Our target is a PIN domain-containing protein, with this sequence: MVLVDSSVWIEYFKGNEKAKILETLIDLNAVYINDLILAELIPSIRHKKEKELDELISSISRAPMGVNWQSIINMQTLNLKNGINKVGIVDLIIIQNAIDNDLELFSLDKHFELMSGLHKVKLFRTK

Our starting binder is an antibody Fv, a pair of heavy and light variable domains: VH: QVQLVQSGAEVKKPGASVKVSCKAFGYTDDDSAIHWVRQAPGQGLEWVGWIFSGYDETNYAQKFQGRVTMTRDTSISTAYMELSRLRSDDTAVYYCARHNGLNGDLAIWGQGTMVTVSS VL: DIQMTQSPSSVSASVGDRVTIACRASESIESYLNWYQQRPGKAPQLLIYAASSLASGVPSRFSGSGSGTDFTLTINSLQPEDFATYYCQQFFSLPYTFGGGTKLEIK

Co-folded model of the target and the binder:
Amino acid sequence: MVLVDSSVWIEYFKGNEKAKILETLIDLNAVYINDLILAELIPSIRHKKEKELDELISSISRAPMGVNWQSIINMQTLNLKNGINKVGIVDLIIIQNAIDNDLELFSLDKHFELMSGLHKVKLFRTK
Amino acid sequence: QVQLVQSGAEVKKPGASVKVSCKAFGYTDDDSAIHWVRQAPGQGLEWVGWIFSGYDETNYAQKFQGRVTMTRDTSISTAYMELSRLRSDDTAVYYCARHNGLNGDLAIWGQGTMVTVSS
Amino acid sequence: DIQMTQSPSSVSASVGDRVTIACRASESIESYLNWYQQRPGKAPQLLIYAASSLASGVPSRFSGSGSGTDFTLTINSLQPEDFATYYCQQFFSLPYTFGGGTKLEIK
Repeated sequence: MVLVDSSVWIEYFKGNEKAKILETLIDLNAVYINDLILAELIPSIRHKKEKELDELISSISRAPMGVNWQSIINMQTLNLKNGINKVGIVDLIIIQNAIDNDLELFSLDKHFELMSGLHKVKLFRTK
Repeated sequence: QVQLVQSGAEVKKPGASVKVSCKAFGYTDDDSAIHWVRQAPGQGLEWVGWIFSGYDETNYAQKFQGRVTMTRDTSISTAYMELSRLRSDDTAVYYCARHNGLNGDLAIWGQGTMVTVSS
Repeated sequence: DIQMTQSPSSVSASVGDRVTIACRASESIESYLNWYQQRPGKAPQLLIYAASSLASGVPSRFSGSGSGTDFTLTINSLQPEDFATYYCQQFFSLPYTFGGGTKLEIK
């Protein structure tokens, strides 16, 4: 089961090959989204009046969100100790959401790769 | 599957610079950080620094600050380490290494580049 | 900087033996420790990541344990290919640092 972030969804909407596996994952009912990712995607979809995309994204299973703020602080502290200086709190909340729901994270944001060994988030690999 | 192939051995004089290349081959759909680690003859391993191409981030060990520059050309899957103002104690094998995905550890290593600094 | 101290610096052993290598950090690194094997003339190879997790393709005779400051690599039933130098490495805080190495020699 895979949590798919905005970076992958955006490239999928563009028809980019590196997001093409998402089509298969959707067909297998293996995809999760969360309210934070929806908040990132829905405004542009509705502004462009993409009703089919709106229906698709709204039908994807939701990973319940909670935020353990002390854990977020600890993650960012460890990032800084490792010279990882440009990670937003939103990305850490997404990591926490994936871990809390036992989901692999599918993202094109390279910072998740850099953090994967540090925070023990499982990344979905396309090979 | 992924392989790192480094440039050939270099012989330099003190005060010169050296630029070592590290080219990735195989399936390279991620841009993991490229680390540089050196090993003087008969000695242990020493971390030099890393480069992360996604946001032009670099981190160097303090010992090398001001003398090392790491760059990356993602169009040809190649990372570079340039070390300036060479000294005899910079004589070492220089390795590039990267993560093998899931766990962020240096699982994939280049073959090493011997840099010899002699007067 | 976090100093990593390995012991012993060398050990002689026979095929089939059990060998234990210690690594100590100068301050807590939690479980952010890797173990590498280096055969003569070759690049290092990852054996153990995050103190206890086997890297892909590494035989189960290798195991890692410890947390905080004290860590152990254990090799059960030594094989001829295991005669090499072993390094621990912390990735808790920059600069990343390695232990001085433990050379495992055939008796």

Binder residues carry H: or L: for their chain, and target residues have no prefix. Numbering runs sequentially along each chain, following no antibody scheme. Every structure and outcome here is a model prediction, and experiments might tell a different story.

The site is largely helical. The light chain sits against L78, K81, N82 and L118, while the heavy chain's CDR-H2 loop covers K110, H111 and L114. CDR-H3 lies beside S116 and G117, near a loop carrying K120, K122, R125 and K127. So picture exposed leucines surrounded by plenty of positive charge. We compare each candidate with the parent sequence, meaning the best design so far.

We begin with H:L102→D and L:F92→Y. The leucine, in CDR-H3, only grazes S116, G117 and R125. The phenylalanine, in CDR-L3, rests on L78 and K81, its backbone hydrogen-bonded to N82. Of the two, parent and candidate, the better predicted binder is the candidate, and we carry both changes forward. L:Y92 keeps the old contacts, while H:D102 packs against K122 and L123 and hydrogen-bonds to the L123 backbone. An acid plausibly suits this basic loop, though we cannot separate the two changes.

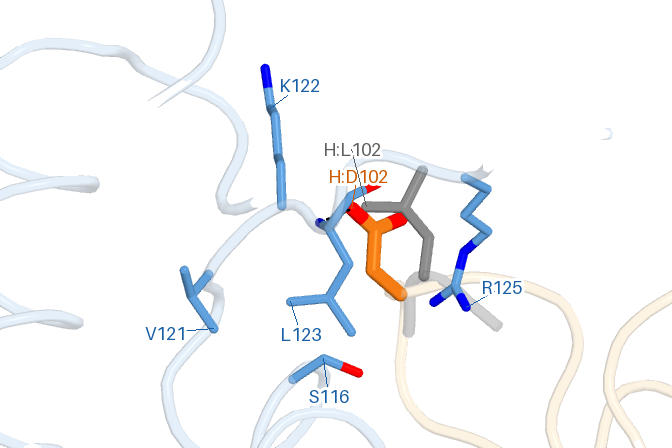
H:L102→D beside S116, K122, L123 and R125, with the old side chain gray, the new one orange and target residues blue. These views use one predicted model apiece and draw its polar contacts as dashes; the description keeps to bonds found in a majority of the models.

Next come H:N100→D and H:G101→R, neighbors in CDR-H3. The asparagine has no lasting contact, and the glycine backbone hydrogen-bonds to R125. The pair seems to do nothing for predicted binding, so the parent stays. H:R101 forms a salt bridge with E113 but crowds the equally positive R125. Elsewhere, hydrogen bonds to the E113 and G117 backbones appear, while H:D102 loses its K122 packing and its bond to L123. Gains and losses may simply cancel.

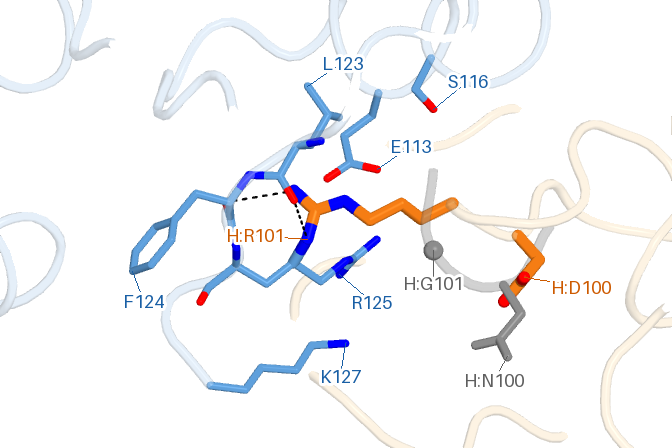
H:G101→R and H:N100→D, with E113, S116, L123 and R125.

Now take H:G104→T with L:Y96→T. The glycine brushes G117, and the tyrosine, in CDR-L3, both leans on N82 and hydrogen-bonds to it. For this candidate, predicted binding deteriorates sharply. The model finds no reliable pose, so we have no new contacts to read. Threonine is probably too short to do the tyrosine's job, but either change could be responsible.

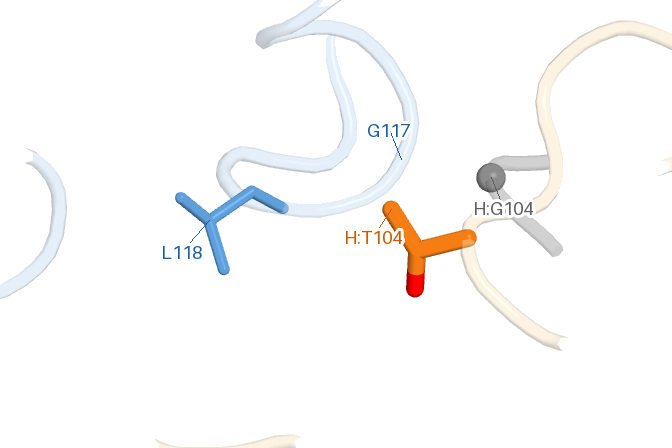
H:G104→T beside G117 and L118.

Consider H:D29→Y, H:N103→E and L:Y92→M together. H:D29, in CDR-H1, sits near the like-charged E113, H:N103 skims G117, and L:Y92 lies against L78 and K81. Introduced into the binder, these changes give a lower computed affinity. Neither new heavy-chain residue holds a contact, the methionine keeps L78 but drops K81, and H:D102 again loses its K122 packing and L123 hydrogen bond. Those losses may outweigh any relief of charge repulsion.

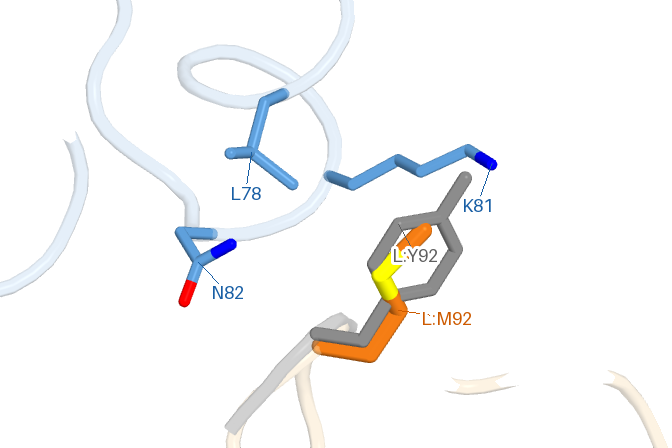
L:Y92→M with L78, K81 and N82.

Our next candidate combines H:G54→D and H:N59→Y in CDR-H2 with H:N103→H. The old residues make only glancing contact with K110, G83 and G117, respectively. As modeled, the combination appears to impair binding severely, and no dependable pose emerges. Such light contacts don't explain it, although replacing a loop glycine or adding bulk could disturb the loop's shape.

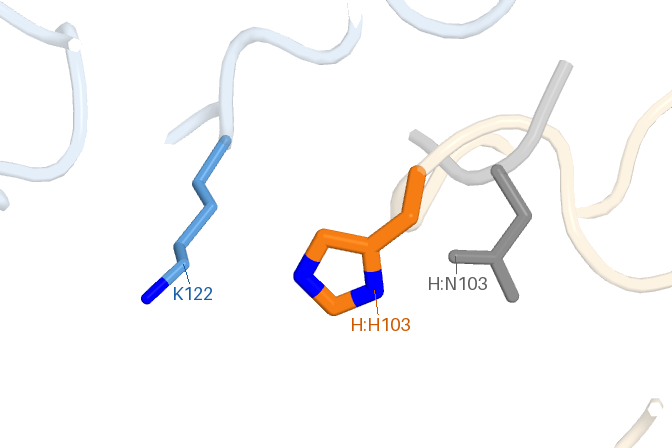
H:N103→H, shown with K122.

Here is a single change, H:E57→Q. In the parent sequence, this CDR-H2 glutamate lightly touches K86, H111 and L114. Between parent and candidate, the prediction favors the parent by far, and the candidate cannot be placed with confidence. Glutamine keeps the size and removes the charge, which suggests that a negative charge near K86 matters more than the light contact implies.

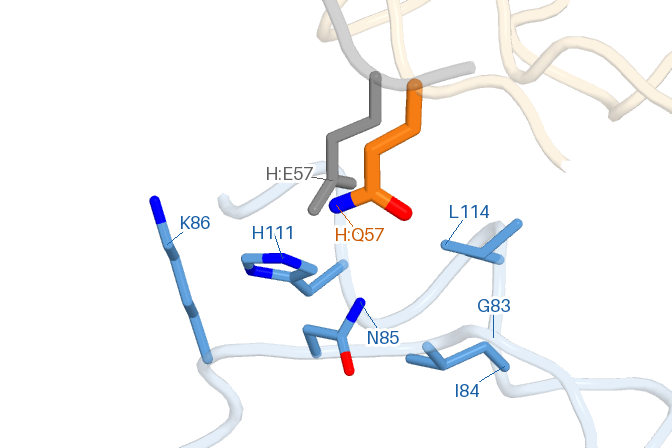
H:E57→Q among N85, K86, H111 and L114.

What about L:Y96→G on its own? This is the tyrosine that packs against and hydrogen-bonds to N82. The change seems to hurt predicted binding badly, leaving no trustworthy pose. This time we can assign the effect to the position. Glycine offers N82 neither ring nor hydroxyl, and it may loosen the loop as well.

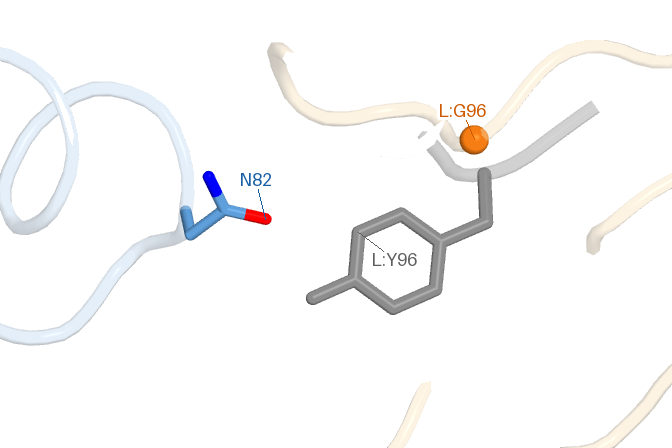
L:Y96→G beside N82.

Now we have H:D31→N, H:Y55→W and L:Y32→F. H:D31 forms a salt bridge with K110, and H:Y55 hydrogen-bonds to D109 while resting on H111. L:Y32, in CDR-L1, covers L78 and L118 and hydrogen-bonds to the L118 backbone. For this candidate, binding is expected to weaken. All three replacements still pack, and the tryptophan even reaches K86, but the salt bridge and those hydrogen bonds are gone. Packing alone apparently cannot replace the polar interactions.

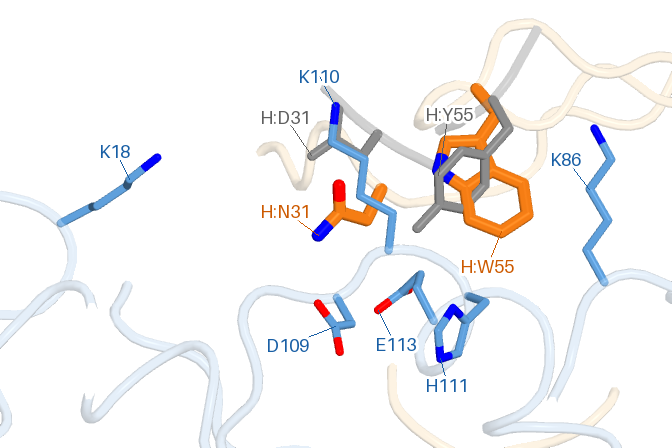
H:Y55→W and H:D31→N, with K86, D109, K110 and H111.

We return to the glutamate near K86, H111 and L114 with H:E57→N. Introduced into the binder, it gives a predicted affinity that is heavily compromised, and the binding geometry becomes uncertain. Amides of two different lengths now behave alike, strengthening the inference that the carboxylate is what counts.

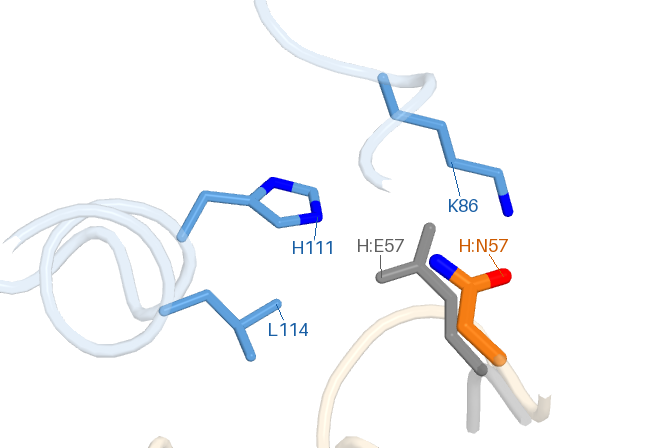
H:E57→N laid onto the earlier design's pose, with K86, H111 and L114.

Next, three tyrosines change at once: H:Y55→D, L:Y32→F and L:Y92→F. The first engages D109 and H111, the second L78 and L118, and the third L78, K81 and N82. In the model, this set appears to impair binding greatly, with no convincing complex. An aspartate near D109 could be repelled, and L:F32 lacks the hydroxyl for bonding to L118, but we cannot apportion the blame.

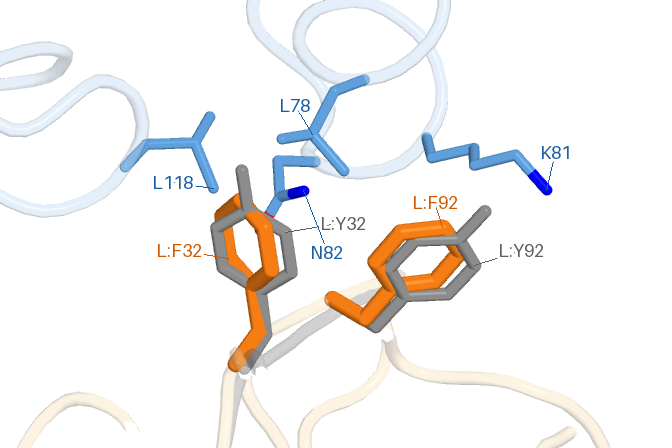
L:Y32→F and L:Y92→F laid onto the earlier design's pose, with L78, K81, N82 and L118.

Try H:T28→Q, H:G101→N and L:F91→P. The threonine grazes K127, the glycine backbone bonds to R125, and the phenylalanine presses on L118. Of parent and candidate, the better predicted binder is the parent. H:Q28 finds no stable partner, H:N101 only brushes R125, and the proline scarcely reaches N82 and L118. H:D102 also gives up its K122 packing and L123 bond. The likely cost is a shifted CDR-H3 together with poorer cover for L118.

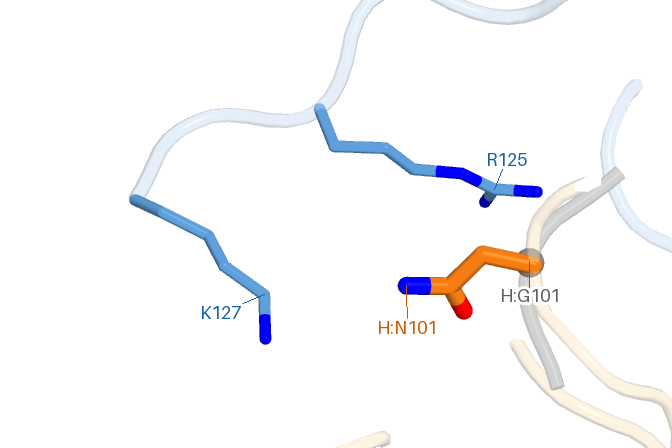
H:G101→N near R125 and K127.

H:F52→Y adds a hydroxyl to a CDR-H2 ring that nestles against K110, H111 and L114. The change seems to hurt a great deal in the prediction, and no pose is well supported. Perhaps this niche has no room for the extra oxygen, or buries it without a hydrogen-bond partner.

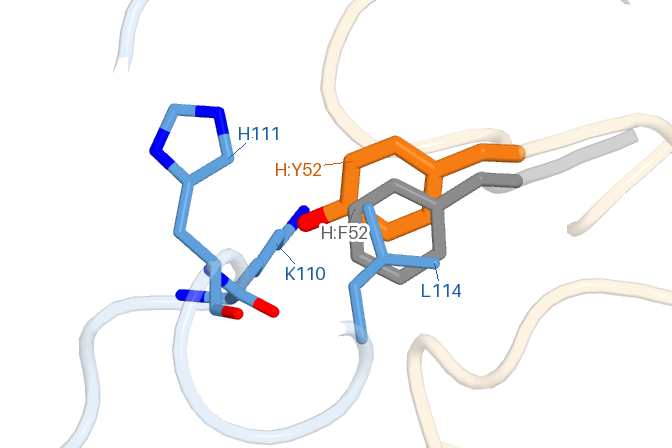
H:F52→Y with K110, H111 and L114.

Now H:N100→D is paired with L:L94→Q. The asparagine has no regular partner on the target, whereas the CDR-L3 leucine lies against N82 and shares a backbone-to-backbone hydrogen bond with K81. For this candidate, modeled binding falls steeply, and its placement is unreliable. Since H:N100→D appeared earlier in a neutral pair, suspicion falls on losing the leucine, though neither change is tested alone.

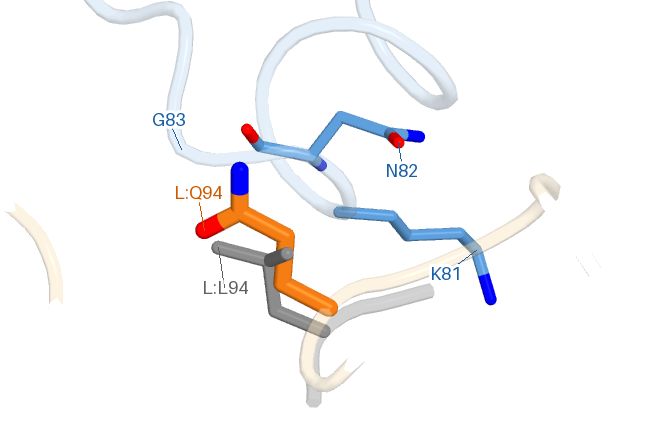
L:L94→Q laid onto the earlier design's pose, with K81, N82 and G83.

Then we have H:Y55→R and L:Y96→A, replacing the tyrosine at D109 and H111 and the one at N82. Together they give a computed affinity that is much reduced, without a credible pose to inspect. This fits the other replacements of L:Y96, so we learn little about the arginine itself.

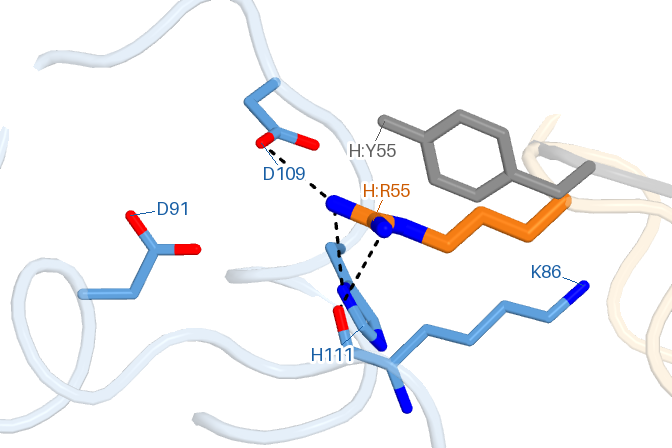
H:Y55→R with K86, D91, D109 and H111.

Let's look at H:N103→T, H:G104→N and L:S31→E. Both CDR-H3 residues just skim G117, and the CDR-L1 serine makes no persistent contact. Modeled together, the changes appear to enhance binding, and all three enter the parent sequence. L:E31 forms a salt bridge with K120, H:N104 packs against G117, and H:T103 still only skims it. H:Y55 also gains packing on K110, and H:D102 on S116. The new charge pair and the closer fit may both contribute.

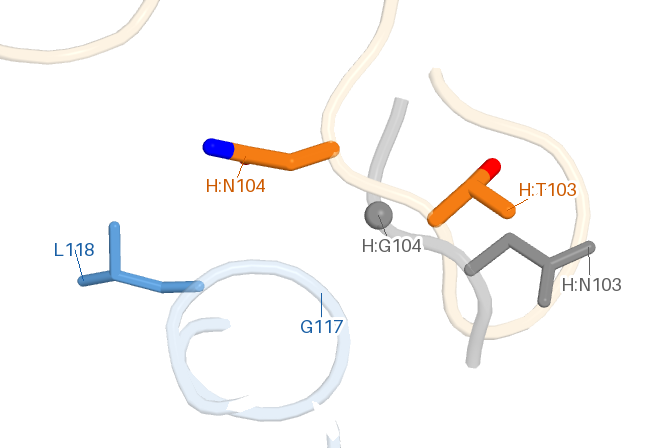
H:G104→N and H:N103→T beside G117 and L118.

On this new parent comes H:H99→K. The histidine, at the start of CDR-H3, hardly reaches E113. Of the two sequences, the candidate is by far the better predicted binder, so we keep the lysine. It packs along E113, forms a salt bridge with it, and hydrogen-bonds to both the E113 backbone and S116. H:E57 also settles against K86. A long, flexible, positive side chain seems to match this acidic spot well enough to outweigh having R125 nearby.

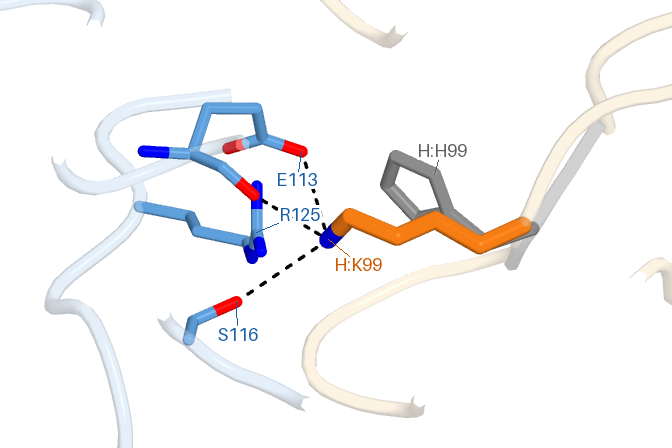
H:H99→K with E113, S116 and R125.

Now consider H:Y55→D with H:K99→R. The tyrosine currently rests on K110 and H111, and the lysine holds E113 and S116. These changes seem to hurt predicted binding substantially, so the parent stands. Arginine keeps the lysine's polar interactions but not its packing on E113, and H:D55 only grazes H111. H:D102 gains a backbone bond to G117 but stops packing on K122 and L123, while H:G101 loses its bond to R125. The missing ring, a CDR-H3 displaced by the bulkier arginine, or both could be responsible.

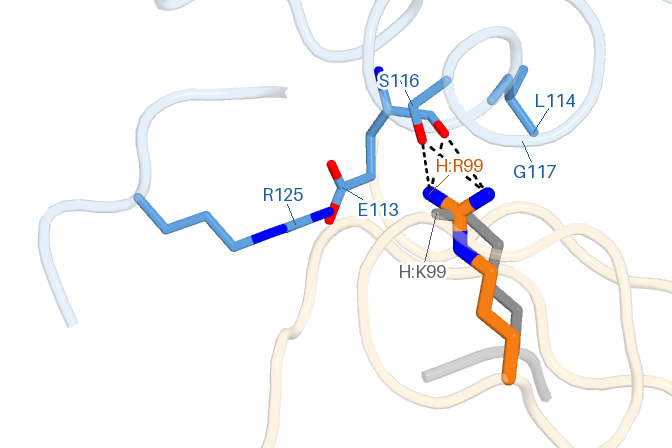
H:K99→R with E113, S116, G117 and R125.

That leaves our best design, predicted to bind far better than the start. It carries H:H99→K, H:L102→D, H:N103→T, H:G104→N, L:S31→E and L:F92→Y, and it reads: VH: QVQLVQSGAEVKKPGASVKVSCKAFGYTDDDSAIHWVRQAPGQGLEWVGWIFSGYDETNYAQKFQGRVTMTRDTSISTAYMELSRLRSDDTAVYYCARKNGDTNDLAIWGQGTMVTVSS VL: DIQMTQSPSSVSASVGDRVTIACRASESIEEYLNWYQQRPGKAPQLLIYAASSLASGVPSRFSGSGSGTDFTLTINSLQPEDFATYYCQQFYSLPYTFGGGTKLEIK

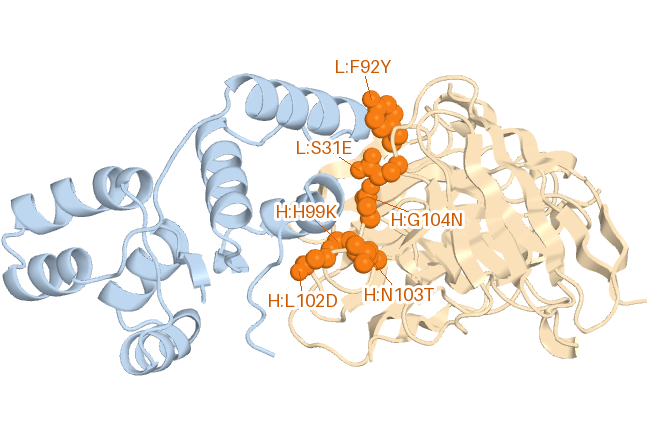
The whole final complex, with the target pale blue, the binder pale orange and side chains that differ from the start as orange spheres.

So what does this target want from a binder? The predictions favor aromatic cover for its helices: H:W50 and H:F52 on L114, H:Y55 on K110 and H111, L:Y32 on L78 and L118, and L:Y92 on L78 and K81. At N82, they favor a leucine at L:94 and a hydrogen-bonding tyrosine at L:96.

Around that core, they favor charges matched to individual partners. Lysine at H:99, facing E113, is the one gain isolated by a single change. Acids face the basic residues: H:D31 at K110, H:E57 at K86, H:D102 at K122 and R125, and L:E31 at K120. Glycine at H:101 and asparagine at H:104 complete the fit of CDR-H3.

The clearest things to avoid, by these predictions, are neutralizing H:E57, adding a hydroxyl to H:F52 and stripping the ring from L:Y96. With less certainty, because the changes came in groups, they also discourage putting a charge at H:55, trading polar bonds for packing alone, and pulling H:D102 away from the basic loop.